# Designing a nanobody against ribosomal protein bS6

The target is small ribosomal subunit protein bS6 from a Clostridiales bacterium.

Target sequence: MSTGYIIISAENAVLGFRNERKPNLSKRRYNMNKYELMYIISCDTAEEKREELIKKFSSYVEAKGGVVEGIDKIGMKKLAYPINFKNEGFYVLMNIQLNPAEVDAMAKLMNITEGIVRQLFVRKEA

Starting nanobody, numbered sequentially along the chain: DVQLQESGGGLVQAGGSLRLSCAASGSIIGFLYVGWWRQAPGKEREFVARIIGPAARSLADSVKGRFTISIDSAENTLALQMNRLKPEDTAVYYCFAWGVGGYWGQGTQVTVSS

The two are predicted to dock like this:
């Protein structure tokens, strides 16, 4: 039975990503895990750029052999704490299937992407 | 810094019920993503349930139909109602809240005896 774990953006503690596979598991059919990917886009980001970012990340998942099961543009919400003197951010929830080996790389990409304030991967039960 | 404190754990017989609460030093409704994880001895921490906003709930398959997650705005708490408890529900239960950062409580022990 797989256990859940959480990856939080670089500005916050990164919760461990469980390594479910040994290096030689590439010889087996590799199962995708289901994740909830929540991220916050800066309130300074124009709507057109927000859509570009959402498309960028959904395309990234698919390019890595994953599946985007759904995208919920939750919208502008008050942040729990101000970031860069801003009190709001645009929240997006993506439900995805992704090879667990790709999660860390995607999180790192999001951490260096302009306009992305925070991101959270939540592994659901496999 | 946000502080989360779980309460309501304890020893209960199989088939029984417990209600866990998680109190926050700040406003719990200010976090968009709040939930419960658990860790059994010798196992990794696993997802139990979460709420996005006030009402969008998701629960692990192993607890669906038995556990209910809710926010009590008046008491500023996140609650986990656990019914029909089984020995395999024995674990330390952790509250988690995420918005700008992620925060964990220190955990509350739940022990289900047969």
């Amino acid at each position: 039975m797989s256990t859940g774990y959480i990856i939080i953006s670089a500005e916050n503690a990164v919760l461990g990503f469980r390594n479910e596979r040994k290096p030689n598991l590439s010889k087996r059919r590799y199962n995708m895990n289901k994740y909830e990917l929540m991220y916050i886009i800066s309130c300074d980001t124009a709507e057109e750029k927000r859509e570009e970012l959402i498309k960028k990340f959904s395309s990234y998942v698919e390019a890595k052999g994953g599946v985007v099961e759904g995208i919920d543009k939750i919208g502008m919400k008050k942040l729990a704490y101000p970031i860069n003197f801003k009190n709001e951010g645009f929240y997006v929830l993506m439900n995805i299937q992704l090879n667990p080996a790709e999660v860390d790389a995607m999180a790192k990409l999001m951490n260096i992407t302009e306009g992305i304030v925070r991101q959270l991967f939540v592994r659901k039960e496999a | 810094d946000v502080q989360l404190q779980e309460s309501g754990g304890g020893l209960v017989q199989a088939g029984g019920s417990l209600r866990l609460s998680c109190a926050a030093s700040g406003s719990i409704i200010g976090f968009l993503y709040v939930g419960w994880w658990r860790q059994a001895p010798g196992k990794e921490r696993e997802f139990v349930a979460r709420i996005i906003g006030p009402a969008a709930r998701s629960l692990a398959d192993s607890v669906k139909g038995r556990f209910t997650i809710s926010i009590d705005s008046a008491e500023n708490t996140l609650a986990l109602q656990m019914n029909r408890l089984k020995p395999e529900d024995t674990a330390v239960y952790y509250c988690f809240a995420w918005g700008v950062g992620g925060y964990w409580g220190q955990g509350t022990q739940v022990t289900v005896s047969s």

All structures and binding outcomes here are computed predictions, not laboratory measurements.

## Round 1

The nanobody's framework-adjacent CDR2 residue S58 hydrogen-bonds to target K124, while V100 in CDR3 packs against target L79, Y81, I83 and R118. What follows from S58->K and V100->A?

Prediction: The modelled interface deteriorates. K58 replaces a hydrogen bond with a positive charge near K124, probably causing repulsion. A100 loses side-chain packing with L79 and R118.

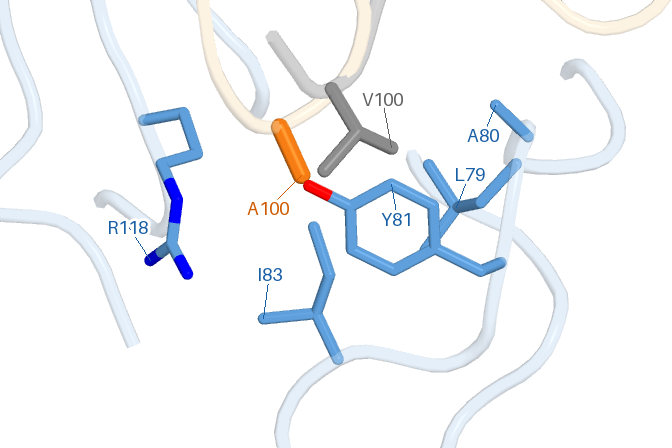
V100->A beside target L79, Y81, I83 and R118, with the old side chain gray, the new orange and target residues blue. In every panel, a dashed line is a polar contact in that particular model; the discussion ignores those that don't recur across predictions.

## Round 2

In CDR3, W98 lies against target M38, I40, Y91 and R118 through L120; G99 grazes I40 and Y91. How do W98->Y and G99->S fare?

Prediction: They are strongly unfavorable, with no reliable pose computed. Tyrosine may cover this largely hydrophobic patch less fully than tryptophan.

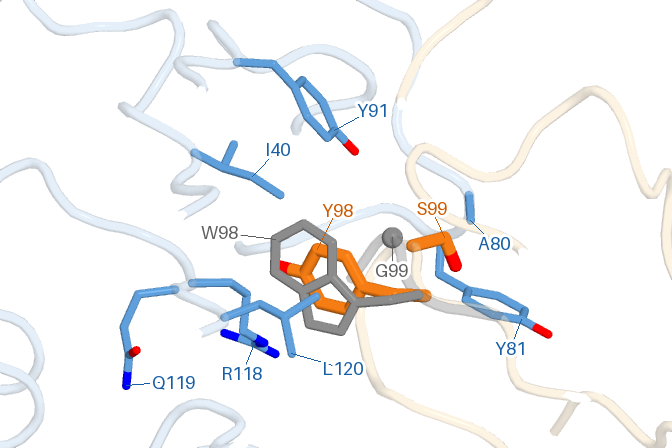
W98->Y and G99->S near target I40, Y91 and L120, overlaid on the working design's pose.

## Round 3

L32 in CDR1 touches target M38, I74 and Y91, R50 in CDR2 forms a salt bridge with target E36, and Y103 in CDR3 meets target Y81. What about L32->F, R50->L and Y103->I?

Prediction: The effect is sharply negative, and the placement becomes uncertain. Leucine cannot maintain the salt bridge, though any of the three could contribute.

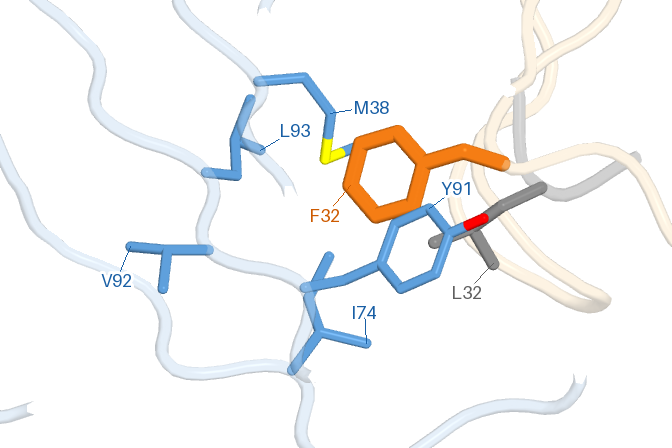
L32->F near target M38, I74 and Y91, overlaid on the working design's pose.

## Round 4

Y33 in CDR1 hydrogen-bonds to target E36, R50's partner, and packs against L120 and V122. What do Y33->N and R50->K do?

Prediction: The variant is far inferior by the score and lacks a dependable pose. Both side chains shorten, perhaps leaving E36 out of reach.

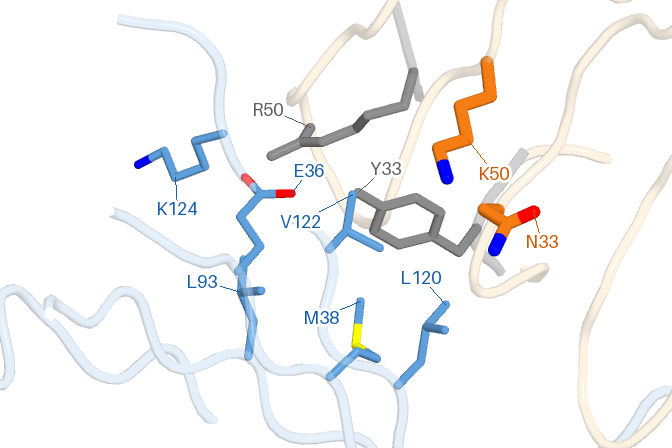
Y33->N and R50->K with target E36, L120 and V122.

## Round 5

G30 in CDR1 brushes target K78 and A80, and V100 rests against the target's L79 to I83 loop. How does G30->P with V100->A compare?

Prediction: The modelled interface improves, making this the working design. In a shifted pose, P30 packs against A80, and A100 adds a backbone hydrogen bond to Y81. Proline may stiffen CDR1. Since A100 also appeared in round 1, suspicion there falls on K58.

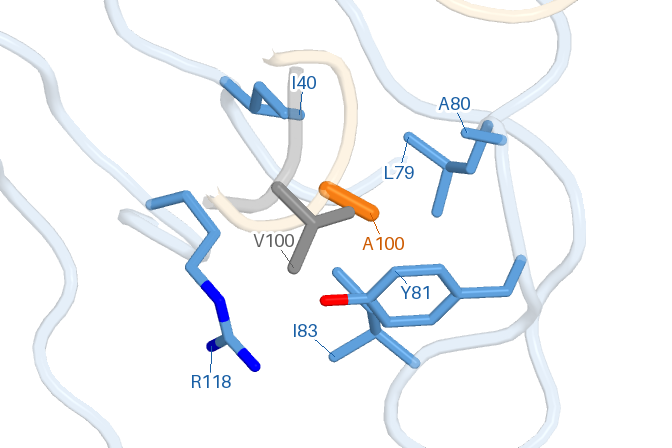
V100->A beside target Y81, I83 and R118.

## Round 6

F31 in CDR1 touches target A80; A100 packs against target Y81 and I83. Where do F31->V and A100->S lead?

Prediction: They greatly destabilize the modelled complex. S100 gains a hydrogen bond to Y81's backbone, but V31 only skims K78, and the nanobody's P30, G101 and Y103 lose their contacts with A80 or Y81. The new bond apparently cannot offset these losses.

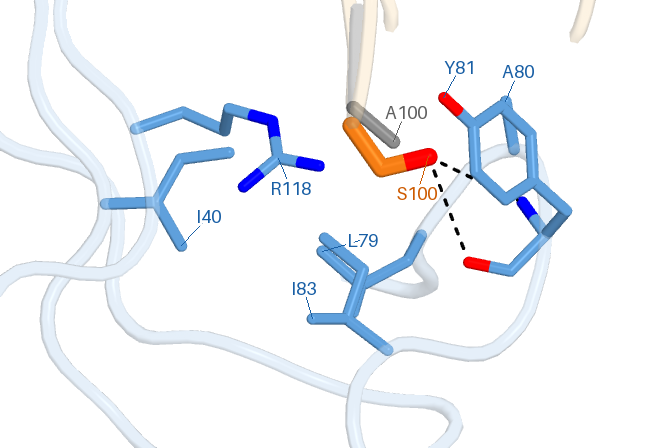
A100->S beside target L79, Y81 and R118.

## Round 7

P30 contacts target A80, and F96 in CDR3 contacts target L120. What comes of P30->L and F96->I?

Prediction: The pair is computed to be very unfavorable, with no settled pose. Lost loop rigidity or lost aromatic packing could be responsible.

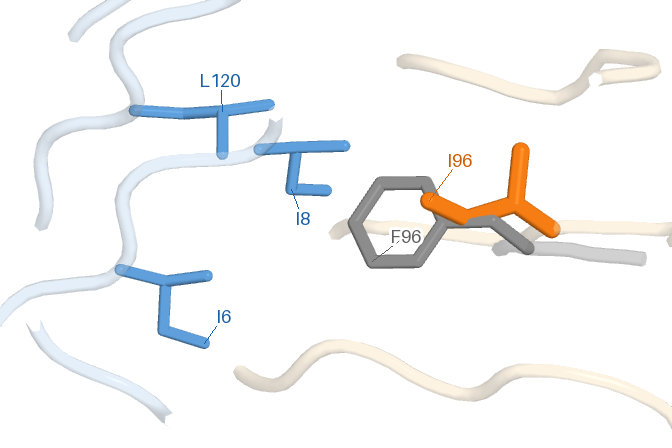
F96->I near target I6, I8 and L120.

## Round 8

With P30 against target A80 and L32 against target Y91, what happens with P30->A and L32->I?

Prediction: The score is essentially unchanged, so the working design stays. The pose moves, but both replacements keep those partners, suggesting some latitude among these nonpolar side chains.

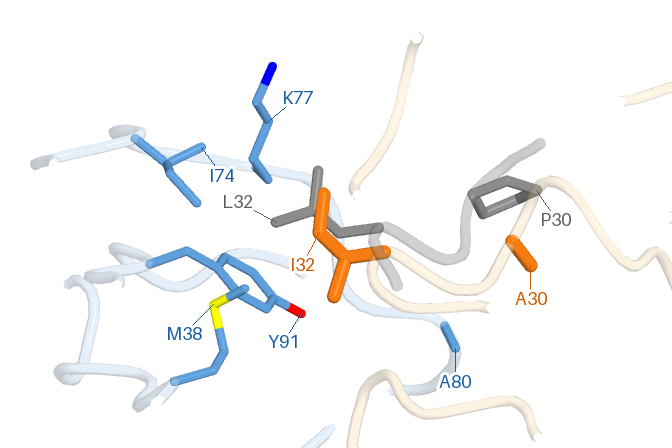
P30->A and L32->I with target A80 and Y91.

## Round 9

Y33 bonds to target E36, I52 in CDR2 packs against target M38 and L93, and G101 in CDR3 makes a backbone hydrogen bond to target Y81. How do Y33->F, I52->L and G101->A perform?

Prediction: The modelled interface deteriorates severely. L52 keeps its partners, but F33 lacks the hydroxyl for E36, A101 loses the Y81 bond, and contacts with target K124 vanish as the pose shifts. The missing hydrogen bonds are a plausible cause.

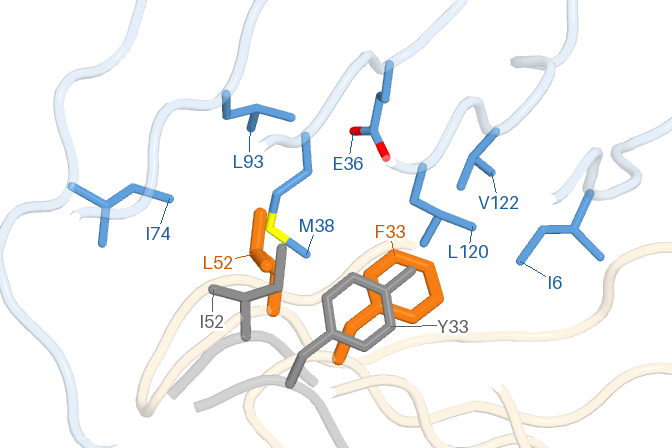
Y33->F and I52->L with target E36, M38 and L93.

## Round 10

F96 rests on target L120, and G99's backbone hydrogen-bonds to target Y91. What is the effect of F96->W and G99->I?

Prediction: It is strongly negative, and no trustworthy pose emerges. Added bulk on either side of W98 may crowd the interface.

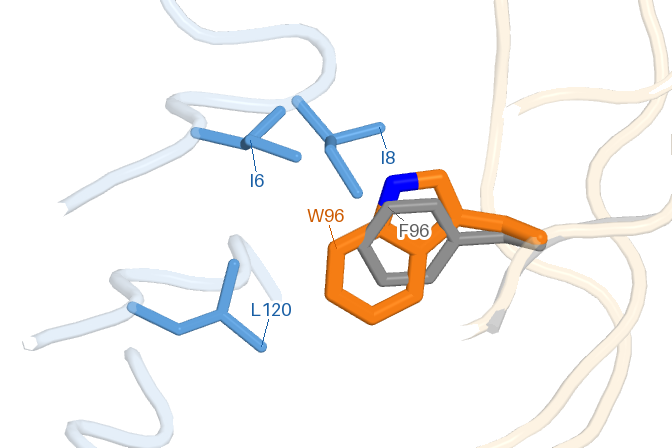
F96->W near target I6, I8 and L120, overlaid on the working design's pose.

## Round 11

I52 and W98 both touch target M38, within a wider patch including I40, Y91 and L93. What about I52->V and W98->Q?

Prediction: This variant scores as far inferior, with its position unresolved. Both mutations remove nonpolar surface that probably covers these target strands.

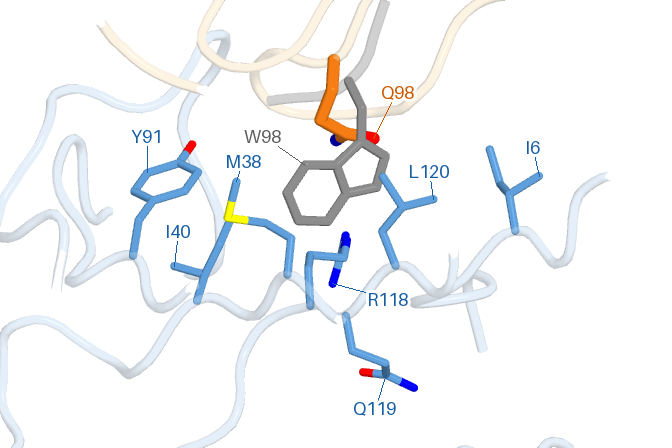
W98->Q near target M38, I40 and Y91, overlaid on the working design's pose.

## Round 12

Y33 spans target E36, M38, L120 and V122, while A100's backbone bonds to target Y81 and R118. How do Y33->Q and A100->P turn out?

Prediction: They are expected to destabilize the complex heavily, leaving the pose in doubt. Glutamine has no ring for packing and proline no backbone NH to donate; either could matter.

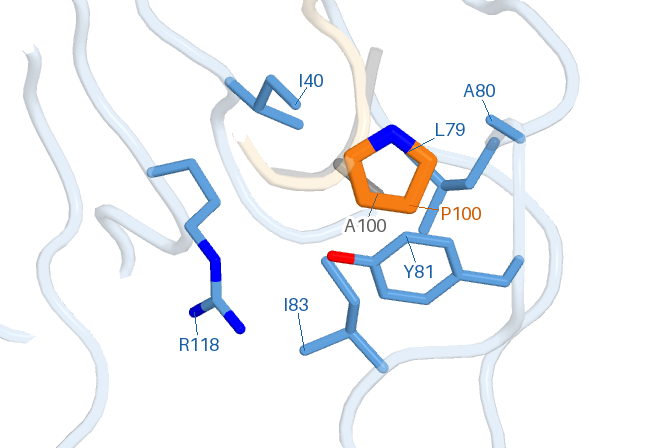
A100->P near target Y81 and R118, overlaid on the working design's pose.

## Round 13

F31 meets target A80, and G99 bonds to target Y91. What results from F31->I and G99->S?

Prediction: The computed effect is negative. I31 finds no lasting partner, S99 merely grazes A80 and Y81, and the nanobody's P30 and G101 lose their contacts. As in round 6, the hold on this loop seems to loosen.

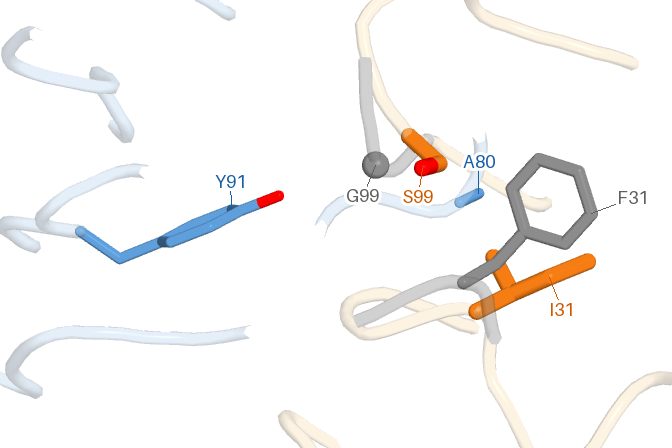
F31->I and G99->S with target A80 and Y91.

## Round 14

L32 and G99 both contact target Y91, through packing and a backbone hydrogen bond respectively. What do L32->I and G99->N bring?

Prediction: The pair is computed to be favorable and enters the working design. I32 adds packing against target K77. N99 hydrogen-bonds to Y91 and K78's backbone and packs against L79, A80 and Y91, although P30 and F31 leave A80.

Because I32 belonged to a neutral pair in round 8, N99 is the likelier contributor. Its amide may make bonds that serine is too short for and isoleucine cannot form.

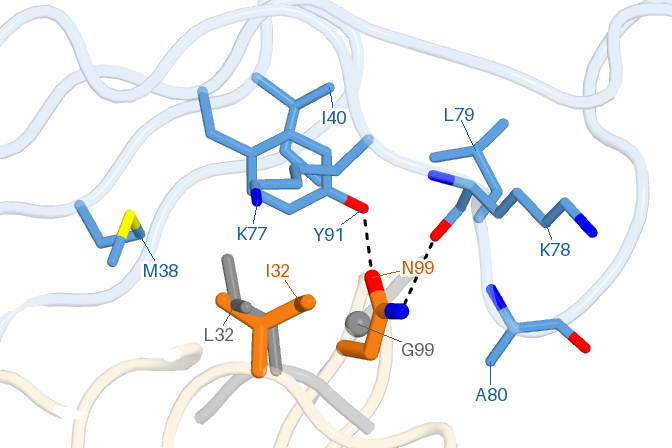
L32->I and G99->N with target K77, K78 and Y91.

## Round 15

Y33 bonds to target E36, F96 touches target Y5, I6 and L120, and W98 covers target G4, M38, I40 and L120. How do Y33->D, F96->W and W98->F compare?

Prediction: The modelled interface deteriorates drastically, with no credible pose. Aspartate may repel E36, and resizing both CDR3 rings may spoil their fit.

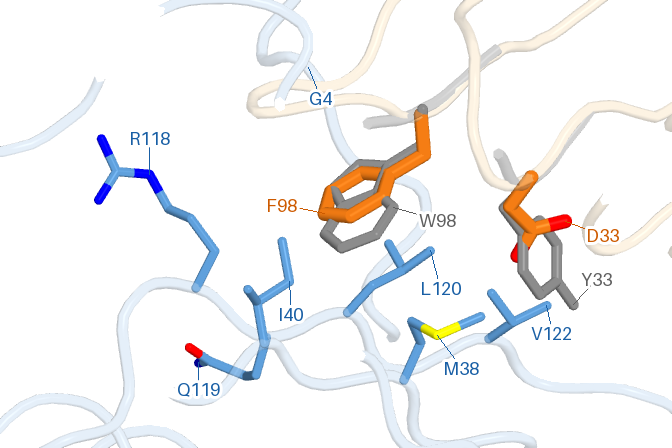
Y33->D and W98->F near target M38, L120 and V122, overlaid on the working design's pose.

## Round 16

In CDR2, G53 only brushes target K77, while P54 and A56 have no steady partners. What follows from G53->L, P54->D and A56->N?

Prediction: These are predicted to stabilize the complex and are kept. L53 packs against K77, N56 lightly touches target D72 and L93, and D54 makes no consistent contact. Leucine on lysine's hydrocarbon stem could explain the gain, though it is not tested alone.

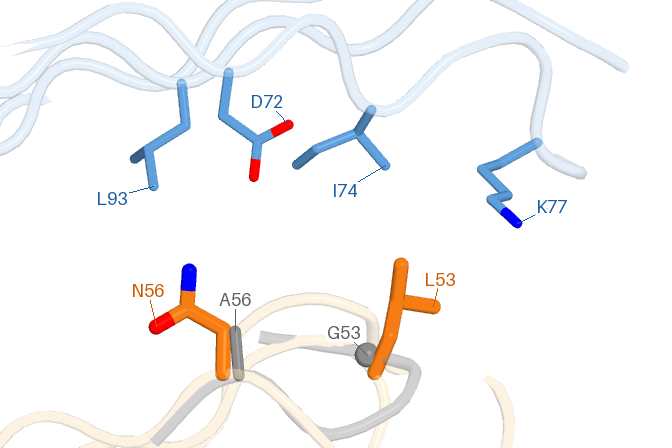
G53->L and A56->N with target D72, K77 and L93.

## What this target wants

The best design comes from round 16 and carries G30->P, L32->I, G53->L, P54->D, A56->N, G99->N and V100->A. It is far superior to the start by the score, and its interface is predicted with confidence.

Final sequence: DVQLQESGGGLVQAGGSLRLSCAASGSIIPFIYVGWWRQAPGKEREFVARIILDANRSLADSVKGRFTISIDSAENTLALQMNRLKPEDTAVYYCFAWNAGGYWGQGTQVTVSS

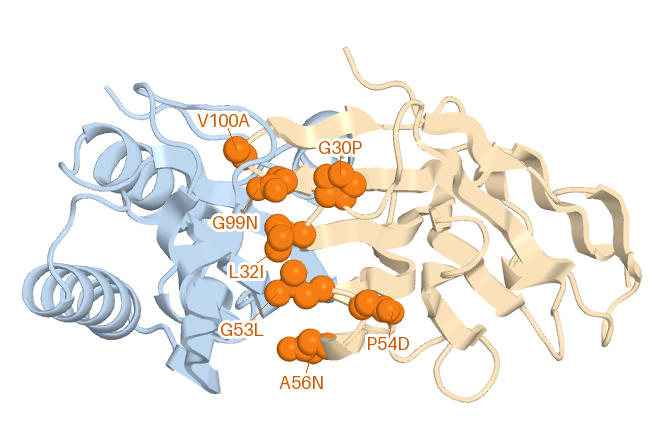
The final complex, with the target pale blue, the nanobody pale orange and side chains differing from the start as orange spheres.

The predictions favor hydrophobic cover over the target's strands: nanobody W98 on M38, I40, Y91 and L120, F96 on L120, and aliphatic I32 and I52 around M38. They also favor polar partners for charged target residues, with Y33 and R50 engaging E36 and S58 engaging K124.

Around target K77 to A80, they favor a leucine at nanobody position 53, a hydrogen-bonding asparagine at 99 and a small alanine at 100.

They argue against replacing Y33, R50, F96 or W98, swapping F31 for a smaller branched residue, or adding positive charge near target K124. Since every round combines mutations, these preferences for individual positions remain inferences.